A glutamine on a helix of the target, an antibiotic biosynthesis monooxygenase from Actinomycetes, stood out as a polar residue between two largely nonpolar patches. The starting nanobody hydrogen-bonded to it through CDR1, which also covered one patch, while CDR3 covered the other.

Target sequence: MIFIAVRFTVRSTERDNWLPAVEDFTVATRREPGNVFFDWSSSVENPDQFVLLEAFASAEAGAAHVQSEHFAAAMDRMADLVAETPEIINVEVPGEGWSRMAELQPRTS

Starting nanobody: QLQLVESGGGLVQAGGSMRLSCAASRNIRFYELGWHRQAPGKQRELVAKIILDRADYADSVKGRFTISRDNTKNTVYLQMNSLKVEDTAVYYCAAEALLVGLTYWGQGTQVTVSS

The predicted pose of the binder on its target:
């Protein structure tokens, strides 16, 4: 599995436009057979920053994602909104997705 | 799969020029494209790379080599000018999907610079 974190810094005037602008990209990516997850989060410390956590089943699945029409459309749209080139970390990890953090259990009955 | 095929290598005299081409089997717009070379008994080294319209060069080739791309032809080029005997190597085309760290390589083309 290839795990990827991308940190986007958007222009302050476009912050409220970001999540609507990436909705079609998100939906299309989640339909790819090789996509494991594709999750957006907002930074608590910087309201102009959004973090994307994503994973692909293989490097080849990630290459197919980069070749897709929805990737190209997203790059063209995001170029109008970002304040700088996004930052990225990628790593190959064992496993097929999220595992449970057993050290923390919800307090329930 | 992305396939890469180099062409344009051969024998050239020192001080001469040569242009290498690399044809890709698919769209290369969002790949980091590069040329690497490996001289006999040496490790493969980066010569030049390009992502979108930004190019970077090894110090040993700055001012002499130019990398360029044609997305409509899915082709990347290396224009080599003022060639030196030390430029003799097998030259490899590379394309990297940076998002996932996957690199595709060509088979290589021999460049021989004679004095």
């Amino acid at each position: 599995m290839i795990f990827i974190a991308v940190r986007f810094t958007v222009r302050s005037t476009e912050r409220d436009n970001w999540l609507p602008a990436v909705e079609d990209f998100t939906v299309a990516t989640r339909r790819e057979p090789g996509n494991v997850f594709f999750d957006w989060s907002s930074s608590v410390e910087n309201p102009d920053q959004f973090v994307l956590l994503e994973a692909f089943a293989s490097a080849e699945a990630g290459a197919a994602h980069v070749q897709s029409e929805h990737f190209a459309a997203a790059m063209d749209r995001m170029a109008d909104l970002v304040a700088e080139t996004p930052e990225i970390i990628n790593v190959e990890v064992p496993g097929e997705g999220w595992s449970r953090m057993a050290e923390l259990q919800p307090r329930t009955s | 799969q992305l396939q890469l095929v180099e062409s344009g290598g051969g024998l050239v005299q020192a001080g001469g020029s040569m242009r290498l081409s690399c044809a890709a089997s698919r769209n290369i717009r969002f790949y980091e494209l590069g040329w690497h070379r490996q001289a006999p008994g040496k490790q493969r080294e980066l010569v030049a790379k390009i992502i979108l319209d930004r190019a970077d060069y090894a110090d040993s080739v700055k001012g002499r080599f130019t990398i360029s791309r044609d997305n409509t032809k899915n082709t990347v080029y290396l224009q080599m000018n003022s060639l030196k005997v030390e430029d003799t190597a097998v030259y490899y085309c590379a394309a990297e999907a940076l998002l996932v760290g996957l690199t595709y390589w060509g088979q290589g083309t021999q460049v021989t610079v004679s004095s």

That glutamine was target Gln67. Numbering runs sequentially along each chain and follows no antibody scheme. Every structure and every effect on binding was computed, and none was measured. Each variant was made from the template, meaning the best design up to that point.

## Variant 1

Tyr31Gln and Leu99Glu replaced a binder tyrosine that hydrogen-bonded to target Gln67 and a leucine that lay against target Ile4 and Val66. The variant was a far poorer predicted binder and could not be placed reliably on the target. Burying a carboxylate among nonpolar residues was a plausible cause, although the two substitutions were not separated.

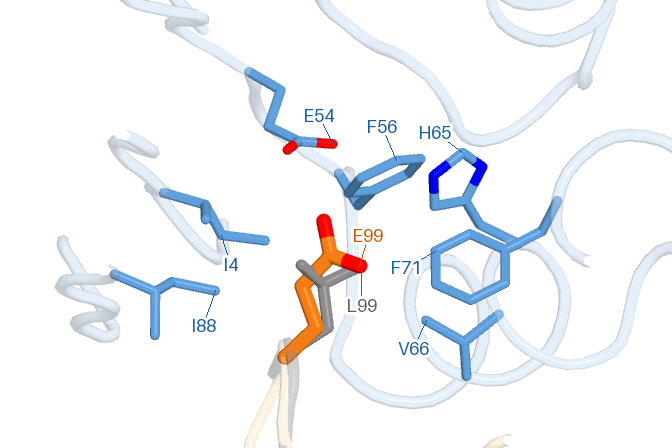
Leu99Glu near target Ile4, Val66 and Phe71, with the old side chain gray, the new one orange and target residues blue. These views use one predicted model apiece and draw its polar contacts as dashes; the description keeps to bonds found in a majority of the models.

## Variant 2

Val100Trp enlarged a CDR3 residue that nestled against target Ile2, Ala59 and Gly62. It was predicted to impair binding severely. No dependable complex emerged, suggesting that an indole was too large for the space valine occupied.

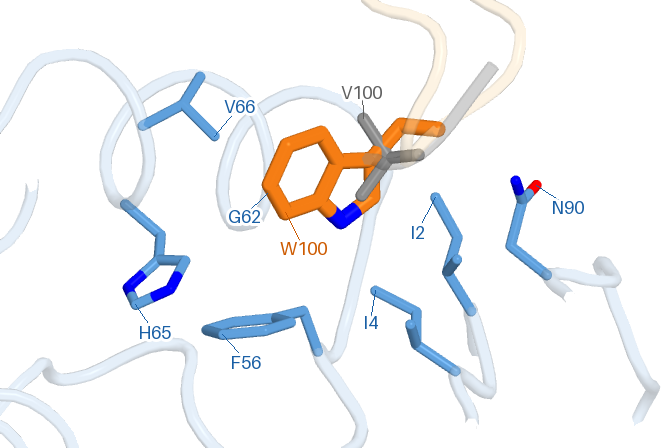
Val100Trp among target Ile2, Ile4, Phe56, Gly62 and Val66.

## Variant 3

Ile28Val altered a CDR1 residue with no stable target contact, and Gly101Asn a CDR3 glycine that only grazed target Asn90. The modelled interface improved, and both substitutions entered the template. Binder Asn101 hydrogen-bonded to Asn90, an amide pairing that probably helped, though it was not tested alone. Binder Tyr31 also gained contact with target Val66 and a hydrogen bond to the backbone of target Ala63, a residue that binder Ala97 now touched.

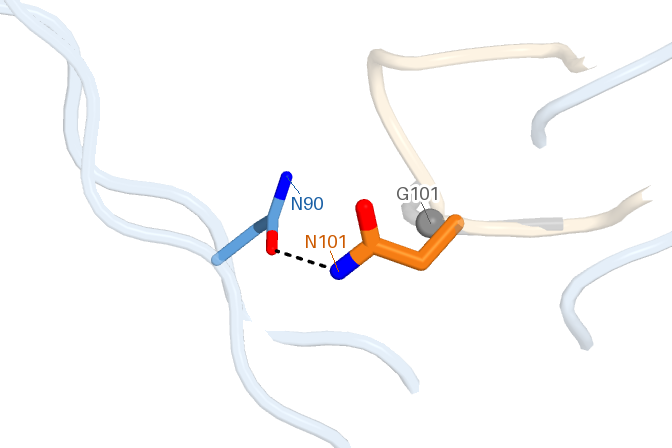
Gly101Asn beside target Asn90.

## Variant 4

Leu98Asp changed a CDR3 residue whose backbone hydrogen-bonded to target Asn90. The substitution was predicted to be deleterious. The bond survived, and new contacts included one from Asp98 to target Ile88, but binder Tyr31 and Ala97 lost their hold on target Ala63. A charge beside nonpolar Ile88 may have been unfavorable.

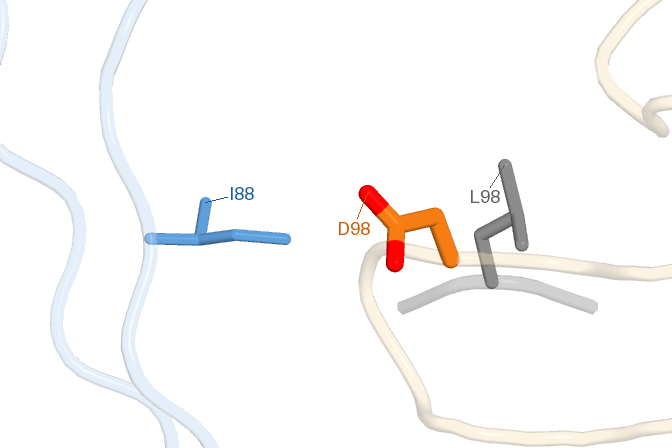
Leu98Asp beside target Ile88.

## Variant 5

Leu102Ile rearranged a CDR3 side chain that rested on target Ala59 and Glu60. This was predicted to diminish binding. Isoleucine touched the same residues, so the contacts did not explain the loss.

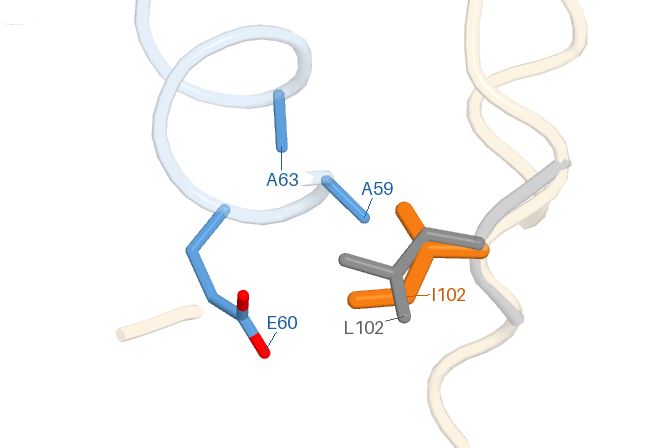
Leu102Ile with target Ala59, Glu60 and Ala63.

## Variant 6

Arg29Gly and Tyr31Ile were combined in CDR1. The arginine had formed a salt bridge with target Asp76, while the tyrosine had engaged target Ala63, Val66 and Gln67. The modelled interface deteriorated sharply. Gly29 made no lasting contact and Ile31 touched only Gln67, although binder Tyr104 reached Ala63. The lost salt bridge and a more flexible loop were possible causes, but neither substitution was isolated here.

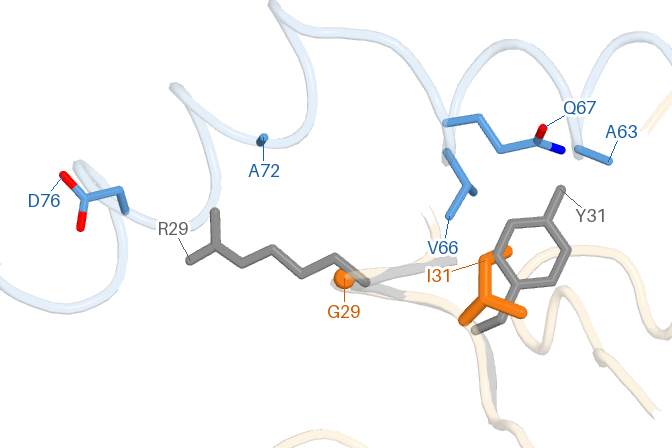
Tyr31Ile and Arg29Gly with target Ala63, Val66, Gln67 and Asp76.

## Variant 7

Tyr31Asn shortened the binder residue spanning target Ala63, Val66 and Gln67, and Leu98Gly removed the side chain from a residue whose backbone bonded to target Asn90. Together they were predicted to diminish binding greatly, and the nanobody's placement became uncertain. Glycine may have loosened CDR3, while asparagine offered the helix little nonpolar surface.

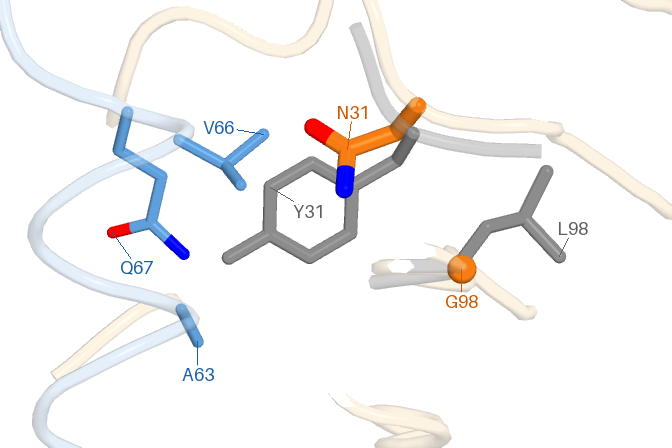
Tyr31Asn and Leu98Gly with target Ala63, Val66 and Gln67.

## Variant 8

Leu98Gln and Leu102Trp replaced two CDR3 leucines, the first bonded through its backbone to target Asn90 and the second lying on target Ala59 and Glu60. The result was a much poorer predicted binder. Gln98 kept the bond, but Trp102 touched only Ala59. Binder Val100 lost Ala59, and binder Tyr31 and Ala97 lost their contacts with target Ala63. The loop seemed less well seated, which either substitution could have caused.

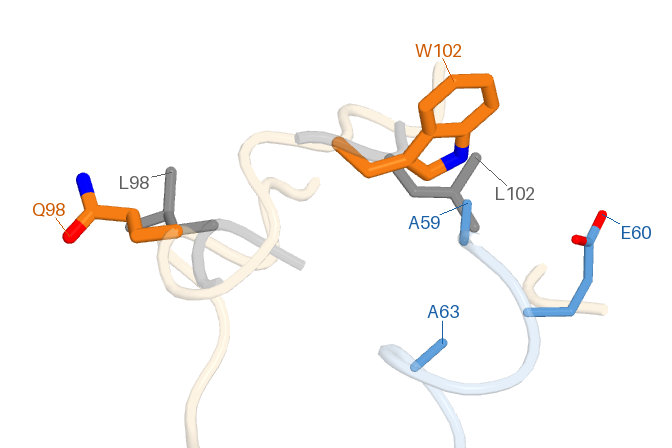
Leu102Trp and Leu98Gln with target Ala59, Glu60 and Ala63.

## Variant 9

Phe30Tyr added a hydroxyl to the binder ring lying against target Phe71, Ala72 and Met75, while Tyr31Arg replaced the ring beside target Ala63, Val66 and Gln67. The pair was predicted to be strongly deleterious. With no trustworthy pose, the reason remained conjecture, but both substitutions brought more polar groups toward nonpolar surface.

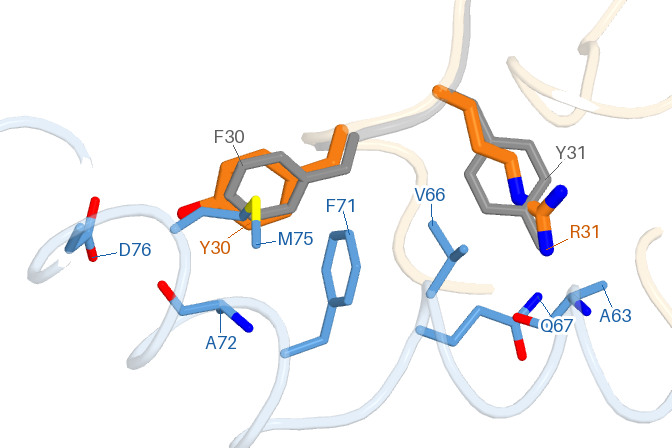
Phe30Tyr and Tyr31Arg laid onto the template's pose, with target Val66, Gln67, Phe71, Ala72 and Met75.

## Variant 10

Arg29Trp replaced the binder's salt-bridge partner for target Asp76, and Leu102Asn the leucine on target Ala59 and Glu60. This combination was predicted to impair binding heavily, and no convincing arrangement of the two proteins was found. Losing a charge pair at one edge and nonpolar contact at the other may have weakened both loops' grip.

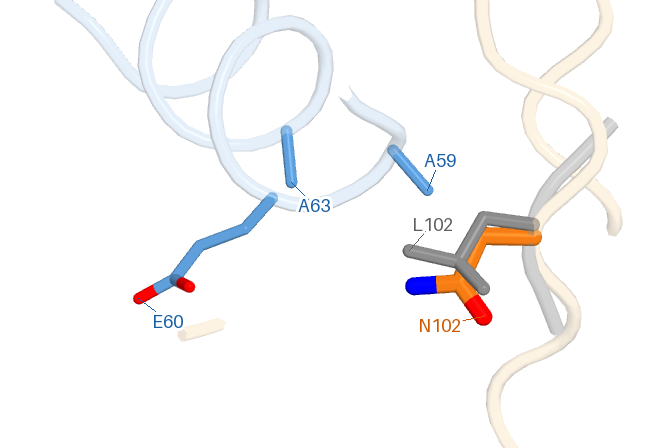
Leu102Asn near target Ala59, Glu60 and Ala63.

## Variant 11

Arg29Lys and Val100Leu changed the binder arginine paired with target Asp76 and the valine against target Ile2, Ala59 and Gly62. The modelled interface deteriorated. Lys29 held no steady contact, Leu100 lay on target Gly62 and Val66, and binder Tyr31 lost much of its contact with the helix. Lysine apparently lacked arginine's reach, and the longer leucine may have displaced its neighbors, but their separate costs were unknown.

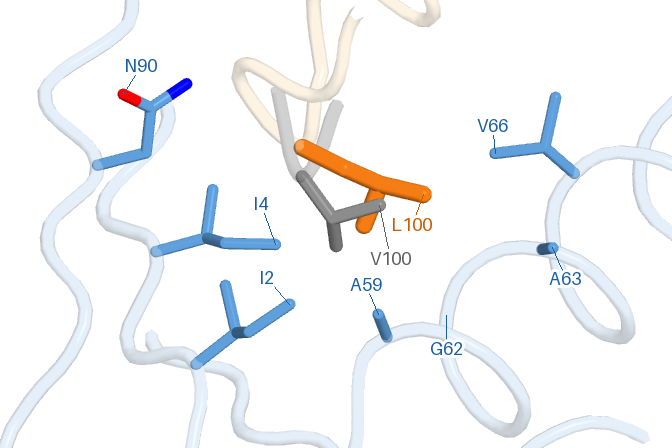
Val100Leu among target Ile2, Ala59, Gly62 and Val66.

## Variant 12

Leu98Gln and Val100Gln placed amides in CDR3, where the leucine's backbone had bonded to target Asn90 and the valine had met target Ile2, Ala59 and Gly62. A far poorer predicted binder resulted, with no well-defined position on the target. Glutamine was probably ill suited to the valine's small nonpolar site, though Leu98Gln, shared with variant 8, may also have contributed.

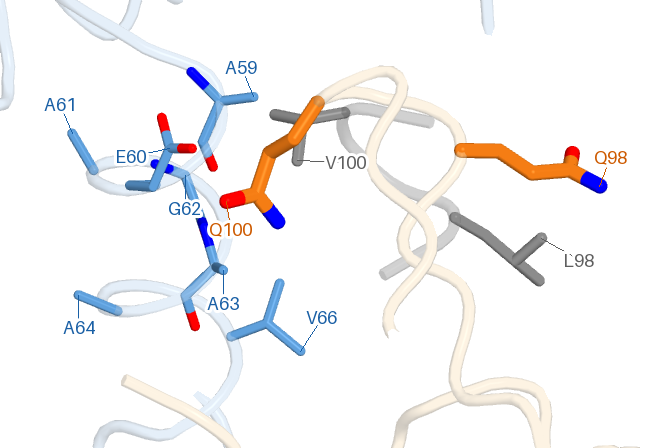
Val100Gln and Leu98Gln laid onto the template's pose, with target Ala59, Gly62, Ala63 and Val66.

## Variant 13

Asn101Asp put a charge on the binder residue hydrogen-bonded to target Asn90, and Leu102Thr shortened the one on target Ala59 and Glu60. These substitutions were predicted to be highly deleterious. The model was too uncertain to yield contacts. Aspartate cannot donate a side-chain hydrogen bond and threonine offers less nonpolar surface, so either might have mattered.

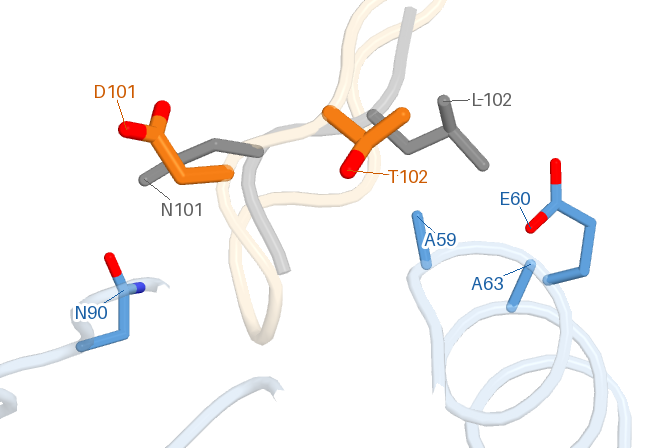
Leu102Thr and Asn101Asp with target Ala59, Glu60 and Asn90.

## Variant 14

Leu102Asn was made alone, at the binder position covering target Ala59 and Glu60. It was predicted to impair binding. Asn102 retained only Ala59, consistent with a small polar group covering this surface poorly. The loss was milder than in variant 10, implying that Arg29Trp had added its own cost there.

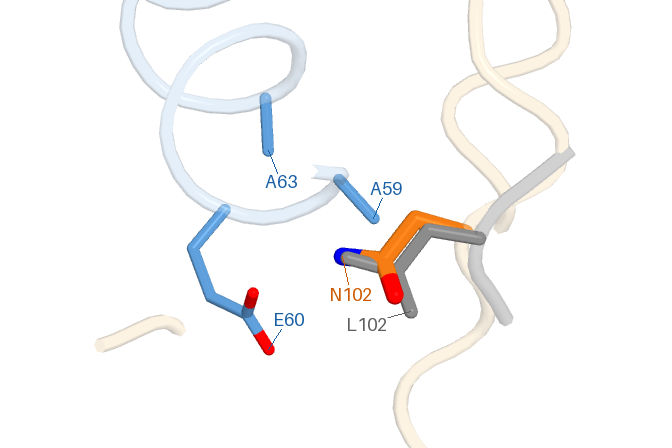
Leu102Asn with target Ala59, Glu60 and Ala63.

## Variant 15

Phe30Gly removed the binder ring from target Phe71, Ala72 and Met75, and Asn101Gly removed the amide bonded to target Asn90. The modelled interface deteriorated greatly. The nanobody shifted, Gly30 merely brushed target Val66 and Gln67, and Gly101 scarcely reached Asn90. The CDR1 backbone gained hydrogen bonds to Gln67, but binder Arg29 lost its salt bridge. The ring had probably anchored CDR1, although the second substitution prevented a clean attribution.

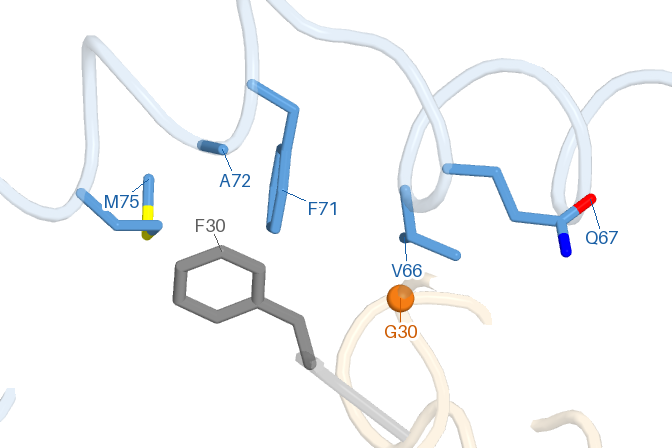
Phe30Gly with target Val66, Gln67, Phe71, Ala72 and Met75.

## Variant 16

Leu102Phe put an aromatic ring where the binder leucine met target Ala59 and Glu60. The substitution was predicted to be neutral and was not carried forward. Phe102 kept both contacts, and binder Tyr104 reached target Ala63. This position evidently had room for a larger nonpolar group but gained little from it.

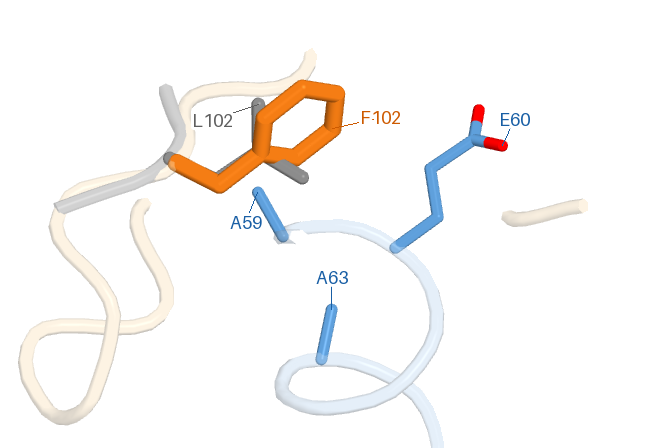
Leu102Phe with target Ala59, Glu60 and Ala63.

## Variant 17

Arg26Asn replaced a CDR1 arginine that leaned on target Gln67, and Leu102Trp the leucine on target Ala59 and Glu60. Predicted binding was essentially unchanged, so the template stayed. Asn26 hydrogen-bonded to Gln67, Trp102 touched only Ala59, and binder Tyr104 met target Ala63. Tolerance of tryptophan here pointed to Leu98Gln as the liability in variant 8, unless the new hydrogen bond was masking a cost.

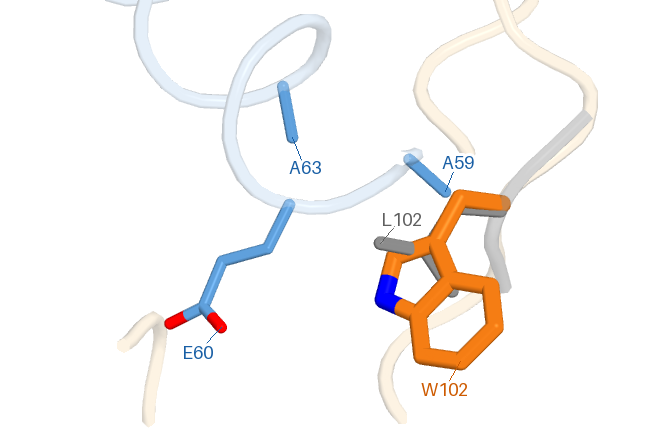
Leu102Trp with target Ala59, Glu60 and Ala63.

## Variant 18

Arg26Ser shortened the binder residue against target Gln67, and Ala97Val enlarged the one on target Ala63. The pair was predicted to boost binding, and both joined the template. Ser26 and the backbone of binder Asn27 hydrogen-bonded to Gln67, while Val97 reached target Val66 as well as Ala63. Binder Tyr31 lost its bond to Ala63, and binder Leu102 lost target Glu60. Fuller packing on the helix and the new bonds presumably outweighed those losses, though the credit could not be divided.

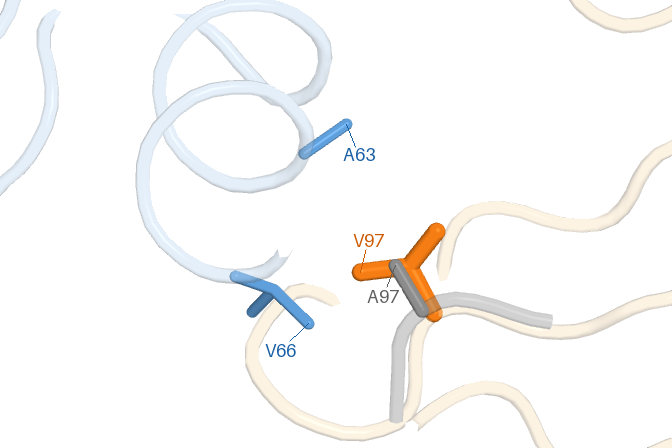
Ala97Val with target Ala63 and Val66.

## Variant 19

Tyr31Ile replaced the binder tyrosine, which in this template lay against target Val66 and Gln67 and hydrogen-bonded to the latter. The substitution was predicted to be beneficial and was kept. Ile31 touched only Gln67, but binder Asn27 gained a hydrogen bond to that residue's backbone, and binder Leu102 regained target Glu60.

With binder Val97 now covering Val66, a smaller nonpolar side chain may have let CDR1 settle more closely. The result also cast suspicion on Arg29Gly in variant 6, although that variant came from a different template.

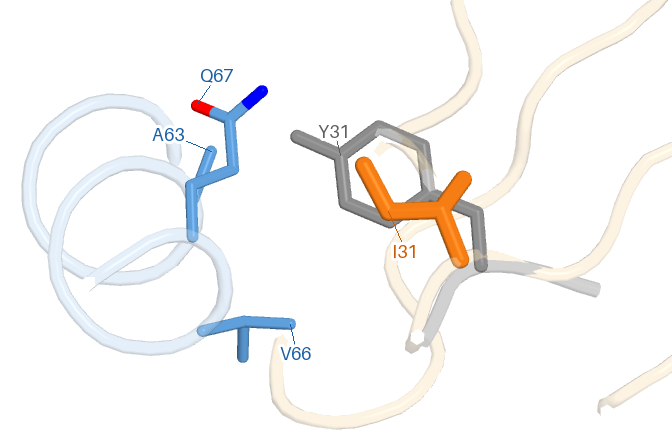
Tyr31Ile with target Ala63, Val66 and Gln67.

## The resulting design

Variant 19 was the best design overall and a far better predicted binder than the starting nanobody, with a confidently modelled interface. It carried Arg26Ser, Ile28Val, Tyr31Ile, Ala97Val and Gly101Asn.

Final nanobody: QLQLVESGGGLVQAGGSMRLSCAASSNVRFIELGWHRQAPGKQRELVAKIILDRADYADSVKGRFTISRDNTKNTVYLQMNSLKVEDTAVYYCAAEVLLVNLTYWGQGTQVTVSS

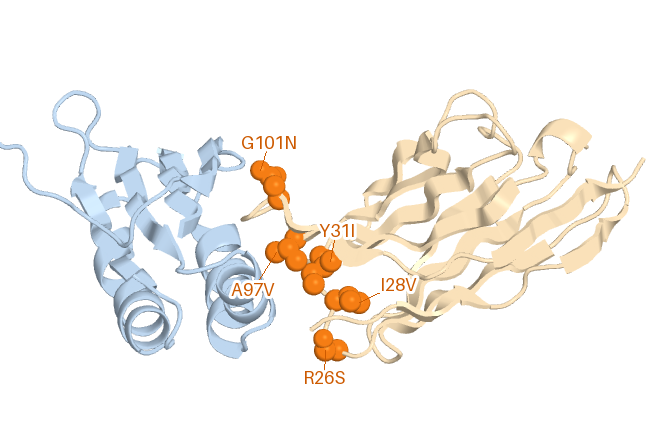
The whole final complex, with the target pale blue, the binder pale orange and side chains that differ from the start as orange spheres.

## What the predictions favored

In CDR1, the predictions favored phenylalanine at binder position 30, against target Phe71, Ala72 and Met75, and arginine at 29, paired with target Asp76. Every variant that changed either was a poorer predicted binder, though each also carried a second substitution. Target Gln67 was best served by hydrogen bonds from binder Ser26 and Asn27, with a compact nonpolar isoleucine at 31 alongside. That isoleucine was predicted to help in a template that already held Ser26 and Val97.

In CDR3, they favored aliphatic side chains sized to their sites: valine at 97 on target Ala63 and Val66, leucine at 99 on target Ile4 and Val66, and valine at 100 against target Ile2, Ala59 and Gly62. Target Asn90, on a strand, took hydrogen bonds from binder Asn101 and the backbones of binder Leu98 and Leu99. Binder position 102, over target Ala59 and Glu60, accepted leucine or phenylalanine about equally.

The clearest things to avoid in the binder, each predicted to impair binding on its own, were tryptophan at 100, aspartate at 98, and isoleucine or asparagine at 102. Paired substitutions argued less directly against polar or charged side chains at 99 and 100, and against glycine at 29, 30 or 98. Overall, the predictions favored a closely fitted nonpolar core, bordered by polar partners for target Gln67, Asp76 and Asn90.